Engineer: The target is the Type I restriction enzyme R protein N-terminal domain-containing protein from Bdellovibrio.

Target sequence: MKVVSLILGLLLSVSTASADWAQDFSELKDIPRSYEDSGAICEEVARLEMQRTYPAPQYKVEVGIAYGDGTRTIGELDVVIFDNNLNKVLKIAEVKCWKDVRAGLQKAQEQRARFLKYNRSGKPLFFRSTSTKQTFEKEQFAFVKEFFSIAQKGSAAQGFEVELEYTLKEMHQHRADMLRCQSQGQCAKP

Starting binder: DDDDDFDDLTEEEYEEYERLFKRFFGEFEREVEALADGGQGDTDAVVSRLFDEMFSDFLRAARRIR

All structures and effects on binding here come from predictions of the complex, not from measurements.

What do Y17R and F21L do together in the binder's first helix?

Analyst: Computed binding drops sharply, so the starting design remains the baseline. There, binder Y17 rests against target H172, and binder F21 against target R175 and L179. The variant cannot be placed reliably on the target. Losing two aromatic faces probably weakens the packing, but neither edit can be blamed alone.

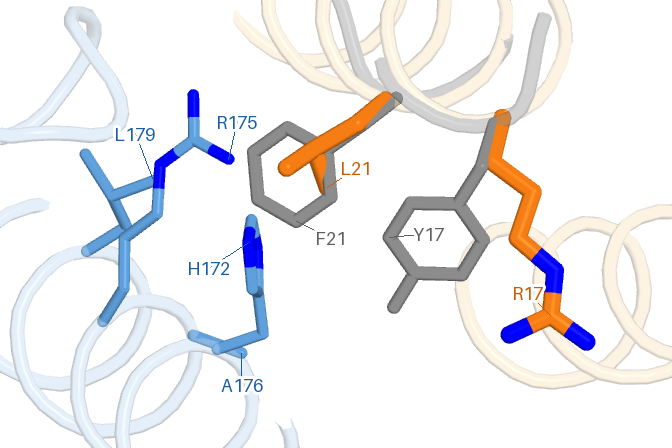
Y17R and F21L overlaid on the earlier pose near target H172, R175 and L179, with old side chains gray, new ones orange and target residues blue. Here and below, any dashes link polar atoms that lie close in one sampled model; some don't hold up in repeat predictions, and the text doesn't count them.

Engineer: What about F55Y, in the second helix?

Analyst: That design is predicted to bind far better and becomes the baseline. Both rings lie against target A176. Tyrosine keeps the aromatic surface and adds a polar hydroxyl, but no new hydrogen bond to the target appears, so the contacts leave the gain unexplained.

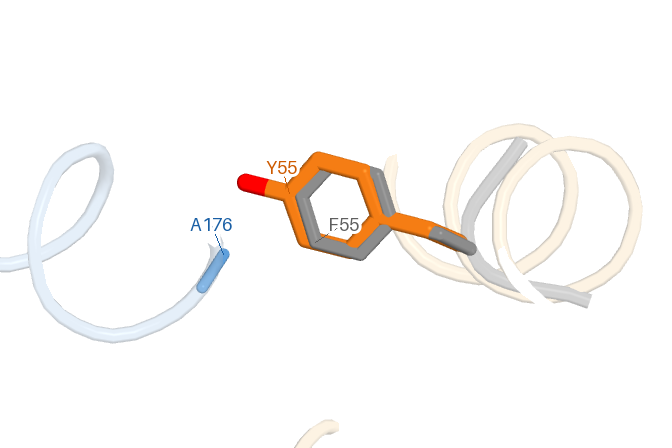
F55Y beside target A176.

Engineer: How does the binder fare with D3F in its opening loop, plus F21N?

Analyst: It is predicted to bind far worse, and both edits are dropped. Binder D3 has no consistent partner in the baseline, while F21 covers target R175 and L179. The variant has no dependable pose. A small, polar asparagine would cover that patch poorly, making it the likelier cause, though this design does not separate the edits.

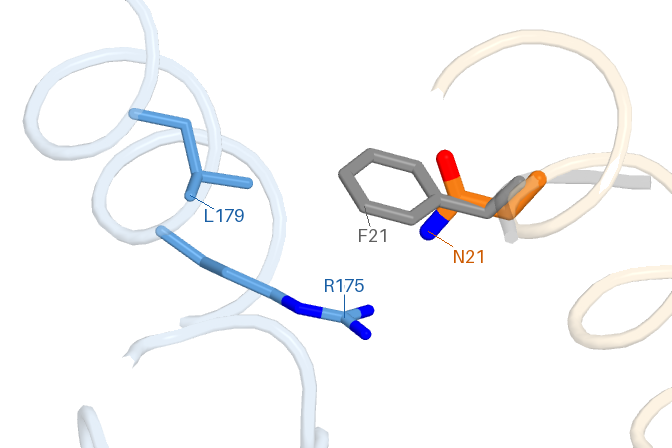
F21N overlaid on the earlier pose, with target R175 and L179.

Engineer: And S48L, in the second helix?

Analyst: Computed binding is about the same, so serine stays. Binder S48 hydrogen-bonds to target Q184, whereas leucine leans against target R180 and Q184. The added packing may roughly repay the lost bond.

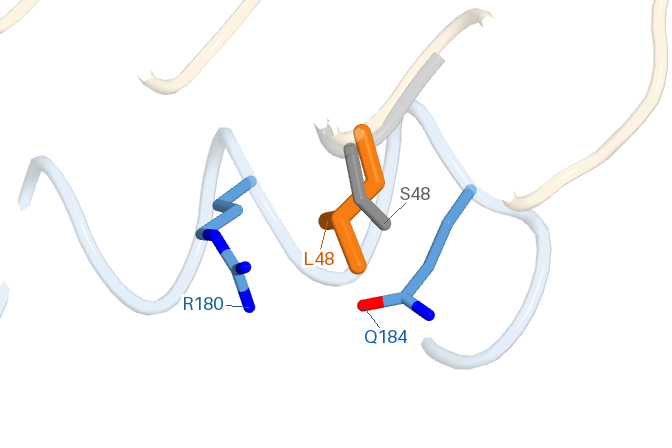
S48L with target R180 and Q184.

Engineer: What happens with F21P alone?

Analyst: Computed binding goes down steeply, and the baseline keeps F21. The ring that lies over target R175 and L179 is gone, and the binder's placement becomes uncertain. Proline also lacks the backbone NH that a helix uses for hydrogen bonding, so the loss could reflect a distorted helix as well as missing packing.

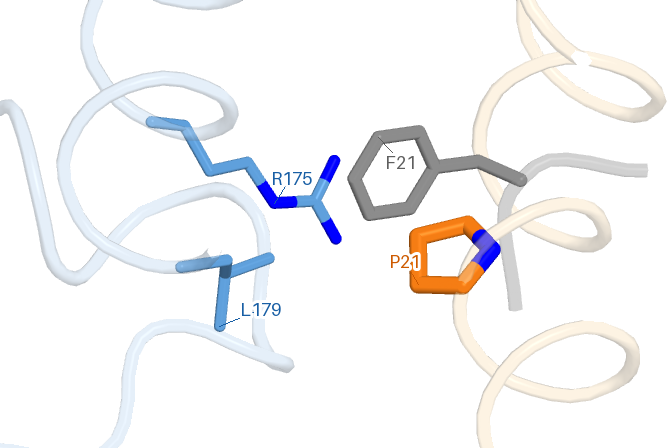
F21P overlaid on the earlier pose, beside target R175 and L179.

Engineer: Suppose F6Y in the opening loop is paired with S48Q.

Analyst: The pair is predicted to bind much worse and is set aside. In the baseline, binder F6 nestles against target L168, K169 and H172, and binder S48 bonds to target Q184. No trustworthy pose emerges for the variant. The added hydroxyl may be awkward to bury, or glutamine may be too long to replace serine, but their effects cannot be separated.

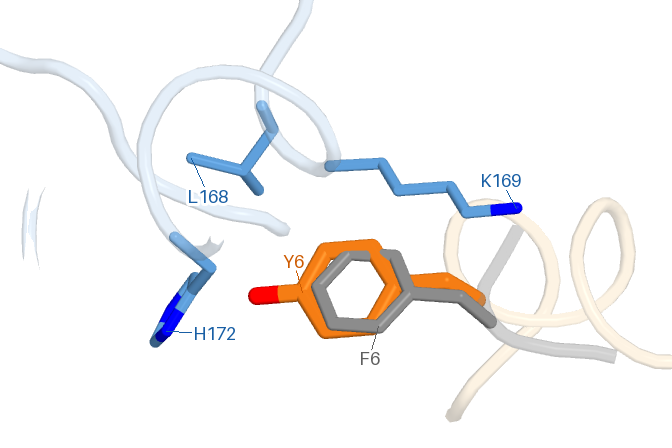
F6Y with target L168, K169 and H172.

Engineer: What does D44I do in the second helix?

Analyst: Computed binding goes up, and I44 joins Y55 in the baseline. The binder's aspartate touches target Q184 and hydrogen-bonds to target Q186. Isoleucine gives up that bond but still packs against Q184. A nonpolar side chain may suit the glutamine's carbon atoms while avoiding the cost of partly burying a charge.

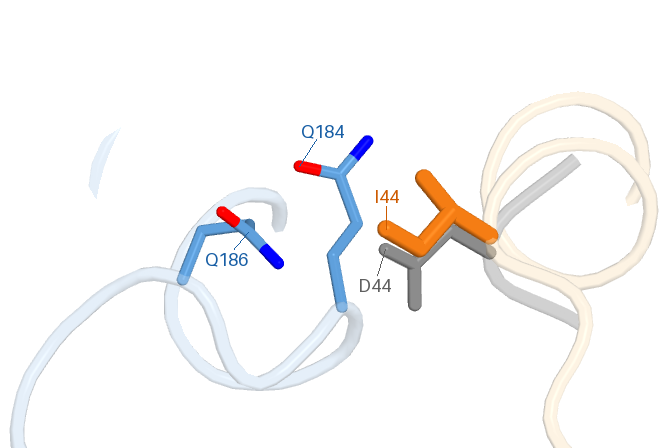
D44I beside target Q184 and Q186.

Engineer: How about D3F together with F24H in the first helix?

Analyst: This design is predicted to bind better, so both edits carry forward. Binder residue 3 keeps its backbone hydrogen bond to target K169, although phenylalanine loses the packing that aspartate has there in this baseline. Binder residue 24 has no lasting contact with the target in either form. The contacts do not explain the gain, and neither edit can take the credit alone.

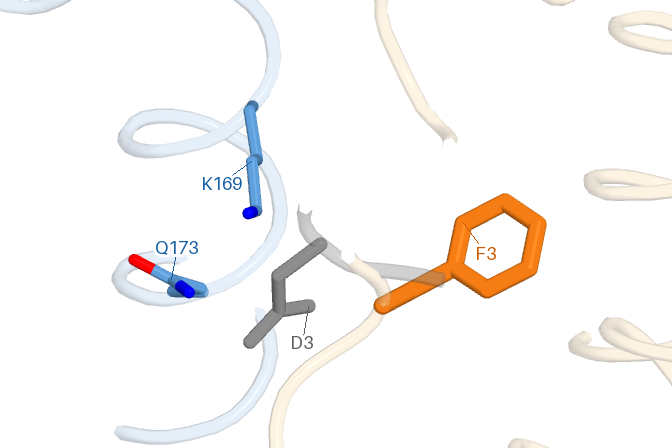
D3F with target K169 and Q173.

Engineer: What is the effect of F25K, also in the first helix?

Analyst: A large fall in computed binding, so F25 stays. That binder ring sits against target L179, as do binder F21 and F51. With lysine, the model finds no convincing arrangement of the complex. A flexible, charged side chain is probably a poor substitute in this hydrophobic cluster.

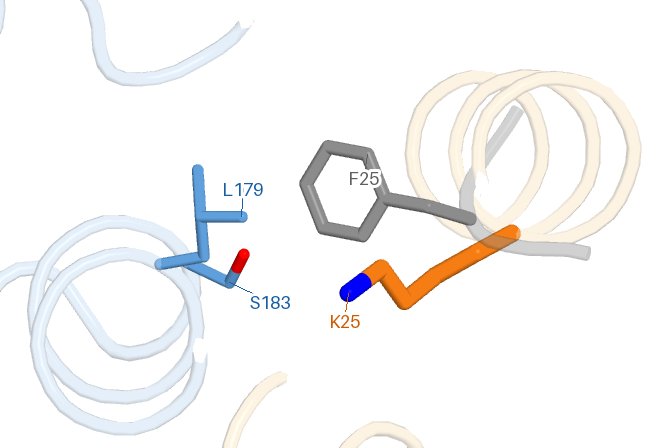
F25K overlaid on the earlier pose, near target L179 and S183.

Engineer: And S48H?

Analyst: It is predicted to bind worse, and the baseline is unchanged. Histidine retains the hydrogen bond to target Q184 and adds packing against target R180, but neighboring binder V47 loses its contact with Q184. Since leucine is tolerated here, the trouble may be the rigid ring's shape more than added bulk.

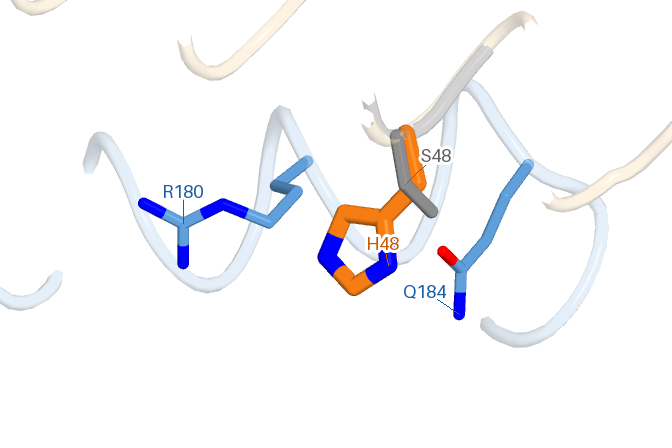
S48H beside target R180 and Q184.

Engineer: What do V47H and D52T do in the second helix?

Analyst: Computed binding goes down, and neither is kept. Binder V47 packs against target S183 and Q184, while histidine instead hydrogen-bonds to the backbone of S183. Binder D52 forms a salt bridge with target R180, which neutral threonine cannot replace. Elsewhere, binder F51 loses contact with target A176, and binder K22 gains a salt bridge to target D37. The new polar contacts apparently fail to cover the losses, though each edit's share is unknown.

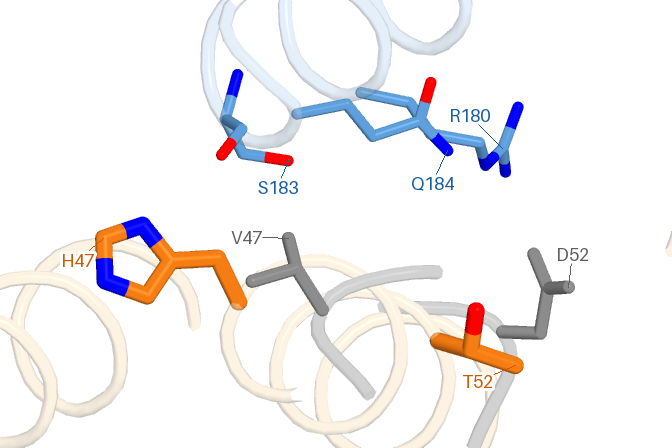
V47H and D52T with target R180, S183 and Q184.

Engineer: How does Y14W fare in the first helix?

Analyst: That design is predicted to bind far worse, so tyrosine remains. Binder Y14 touches target K99, L168 and H172 and hydrogen-bonds to H172. Tryptophan still meets K99 and H172, but loses the bond and the L168 contact. Binder F6 also comes away from target L168, K169 and H172, although binder F3 gains packing against K169. The larger ring seems to disrupt a site that Y14 and F6 fill together.

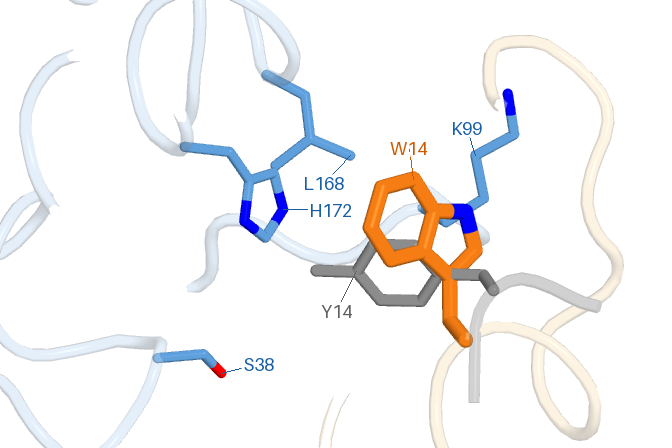
Y14W among target S38, K99, L168 and H172.

Engineer: What about K22I, farther along that helix?

Analyst: Computed binding hardly moves, and lysine is retained. Either side chain only grazes target E36 and R175, which may be why exchanging a charge for a hydrophobic group matters so little.

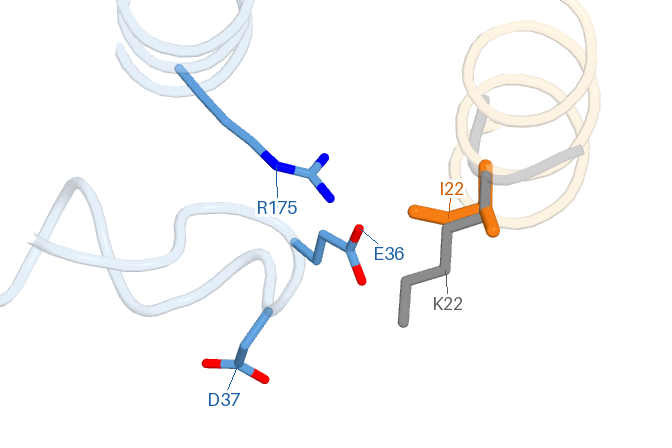
K22I near target E36, D37 and R175.

Engineer: What happens with L9E, in the opening loop?

Analyst: Computed binding goes down by a wide margin, so L9 stays. The backbone hydrogen bond between binder L9 and target K99 disappears, glutamate finds no stable partner, and the binder shifts. Binder F3 loses its backbone bond to target K169, and binder F6 leaves target L168 and K169. New contacts, from binder F25 to target E36 and binder I44 to target Q184, do not appear to compensate. Glutamate has the same backbone as leucine, so the leucine side chain probably helps hold the loop in position.

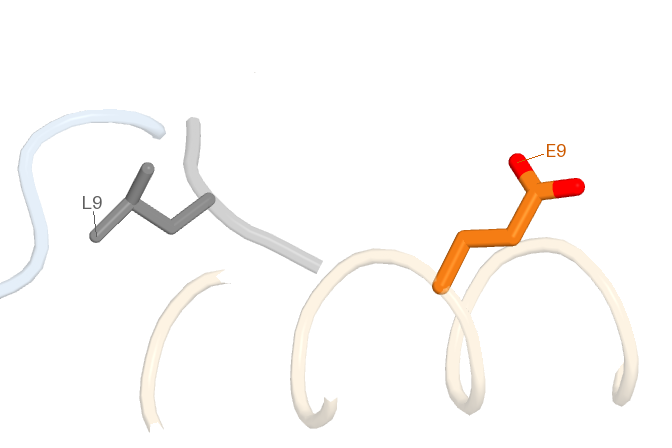
L9E, with the old binder overlaid on the new pose.

Engineer: And G38A, in the first helix?

Analyst: It is predicted to bind about as well as the baseline, which keeps glycine. Alanine generally favors a helix more, but neither residue makes sustained contact with the target.

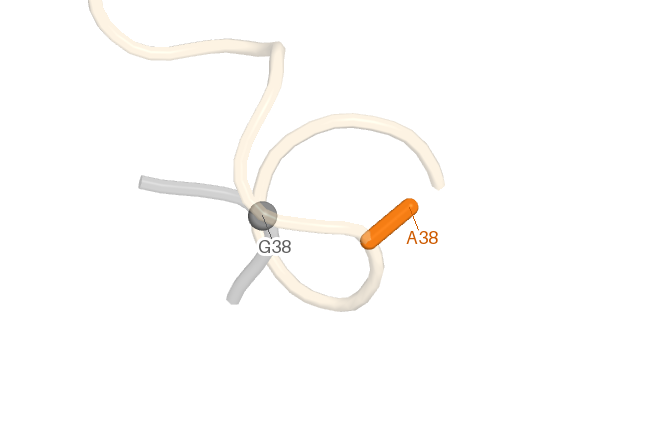
G38A in the binder, with no target residue close enough to draw.

Engineer: What does I44V do?

Analyst: Computed binding holds roughly level, and isoleucine stays. In the current baseline, binder I44 reaches both target Q184 and Q186, while the shorter valine touches only Q184. That suggests a branched nonpolar group against Q184 is enough.

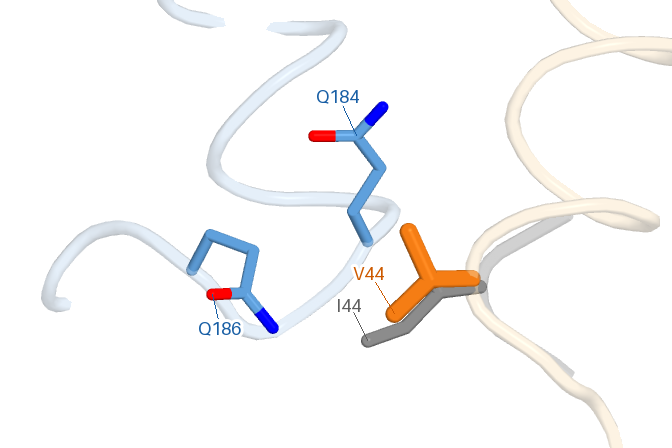
I44V with target Q184 and Q186.

Engineer: How about L9Y combined with Y55F?

Analyst: The combination is predicted to bind far worse, and the baseline stands. Binder Y9 only brushes target K99, without the backbone bond that leucine makes. Binder F55 still rests on target A176. Elsewhere, binder D2 gains packing against target K169, and binder F6 gains a backbone bond to target K99. Both edits may contribute, since one undoes the favorable F55Y and the other alters a position that is sensitive in L9E.

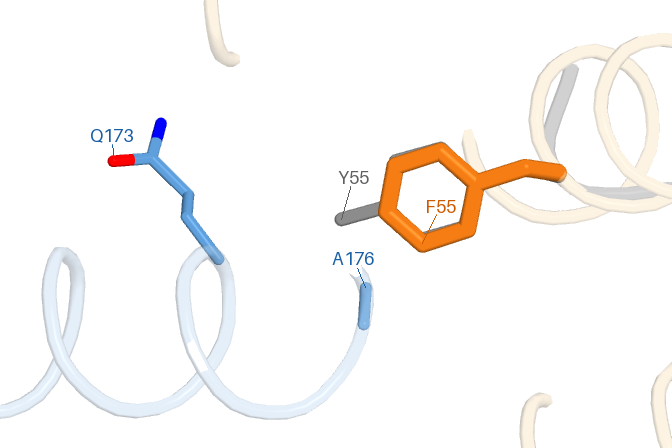
Y55F beside target Q173 and A176.

Engineer: Which design is best overall?

Analyst: The one carrying D3F, F24H, D44I and F55Y. It is predicted to bind far better than the start, with a confidently modelled interface.

Its sequence is: DDFDDFDDLTEEEYEEYERLFKRHFGEFEREVEALADGGQGDTIAVVSRLFDEMYSDFLRAARRIR

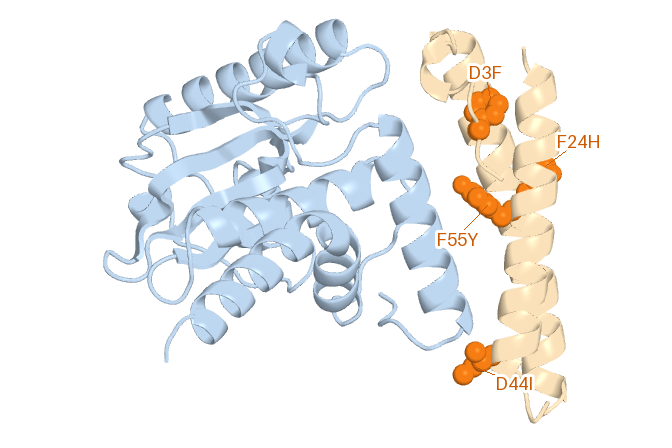
The whole final complex, with the target pale blue, the binder pale orange and side chains that differ from the start as orange spheres.

Engineer: What does this target want from a binder?

Analyst: The predictions favor aromatic side chains along the target's helical surface. Binder F6, Y14 and Y17 gather around target H172, with Y14 supplying a hydrogen bond. Binder F21, F25 and F51 surround target L179, and tyrosine is preferred to phenylalanine at binder position 55, against target A176.

Around that core, they favor acidic binder E18 and D52 opposite target R175 and R180, and branched nonpolar residues at binder positions 44 and 47 near target Q184. Serine or leucine suits binder position 48. Leucine at position 9 appears to support the loop's backbone bonding to target K99, while binder positions 22 and 38 tolerate the edits tried.

They disfavor proline at binder position 21, lysine at 25, glutamate at 9, tryptophan at 14 and histidine at 48. Every design that removes an aromatic ring from the cluster around target L179 is predicted to bind far worse, so the predictions favor keeping that cluster intact.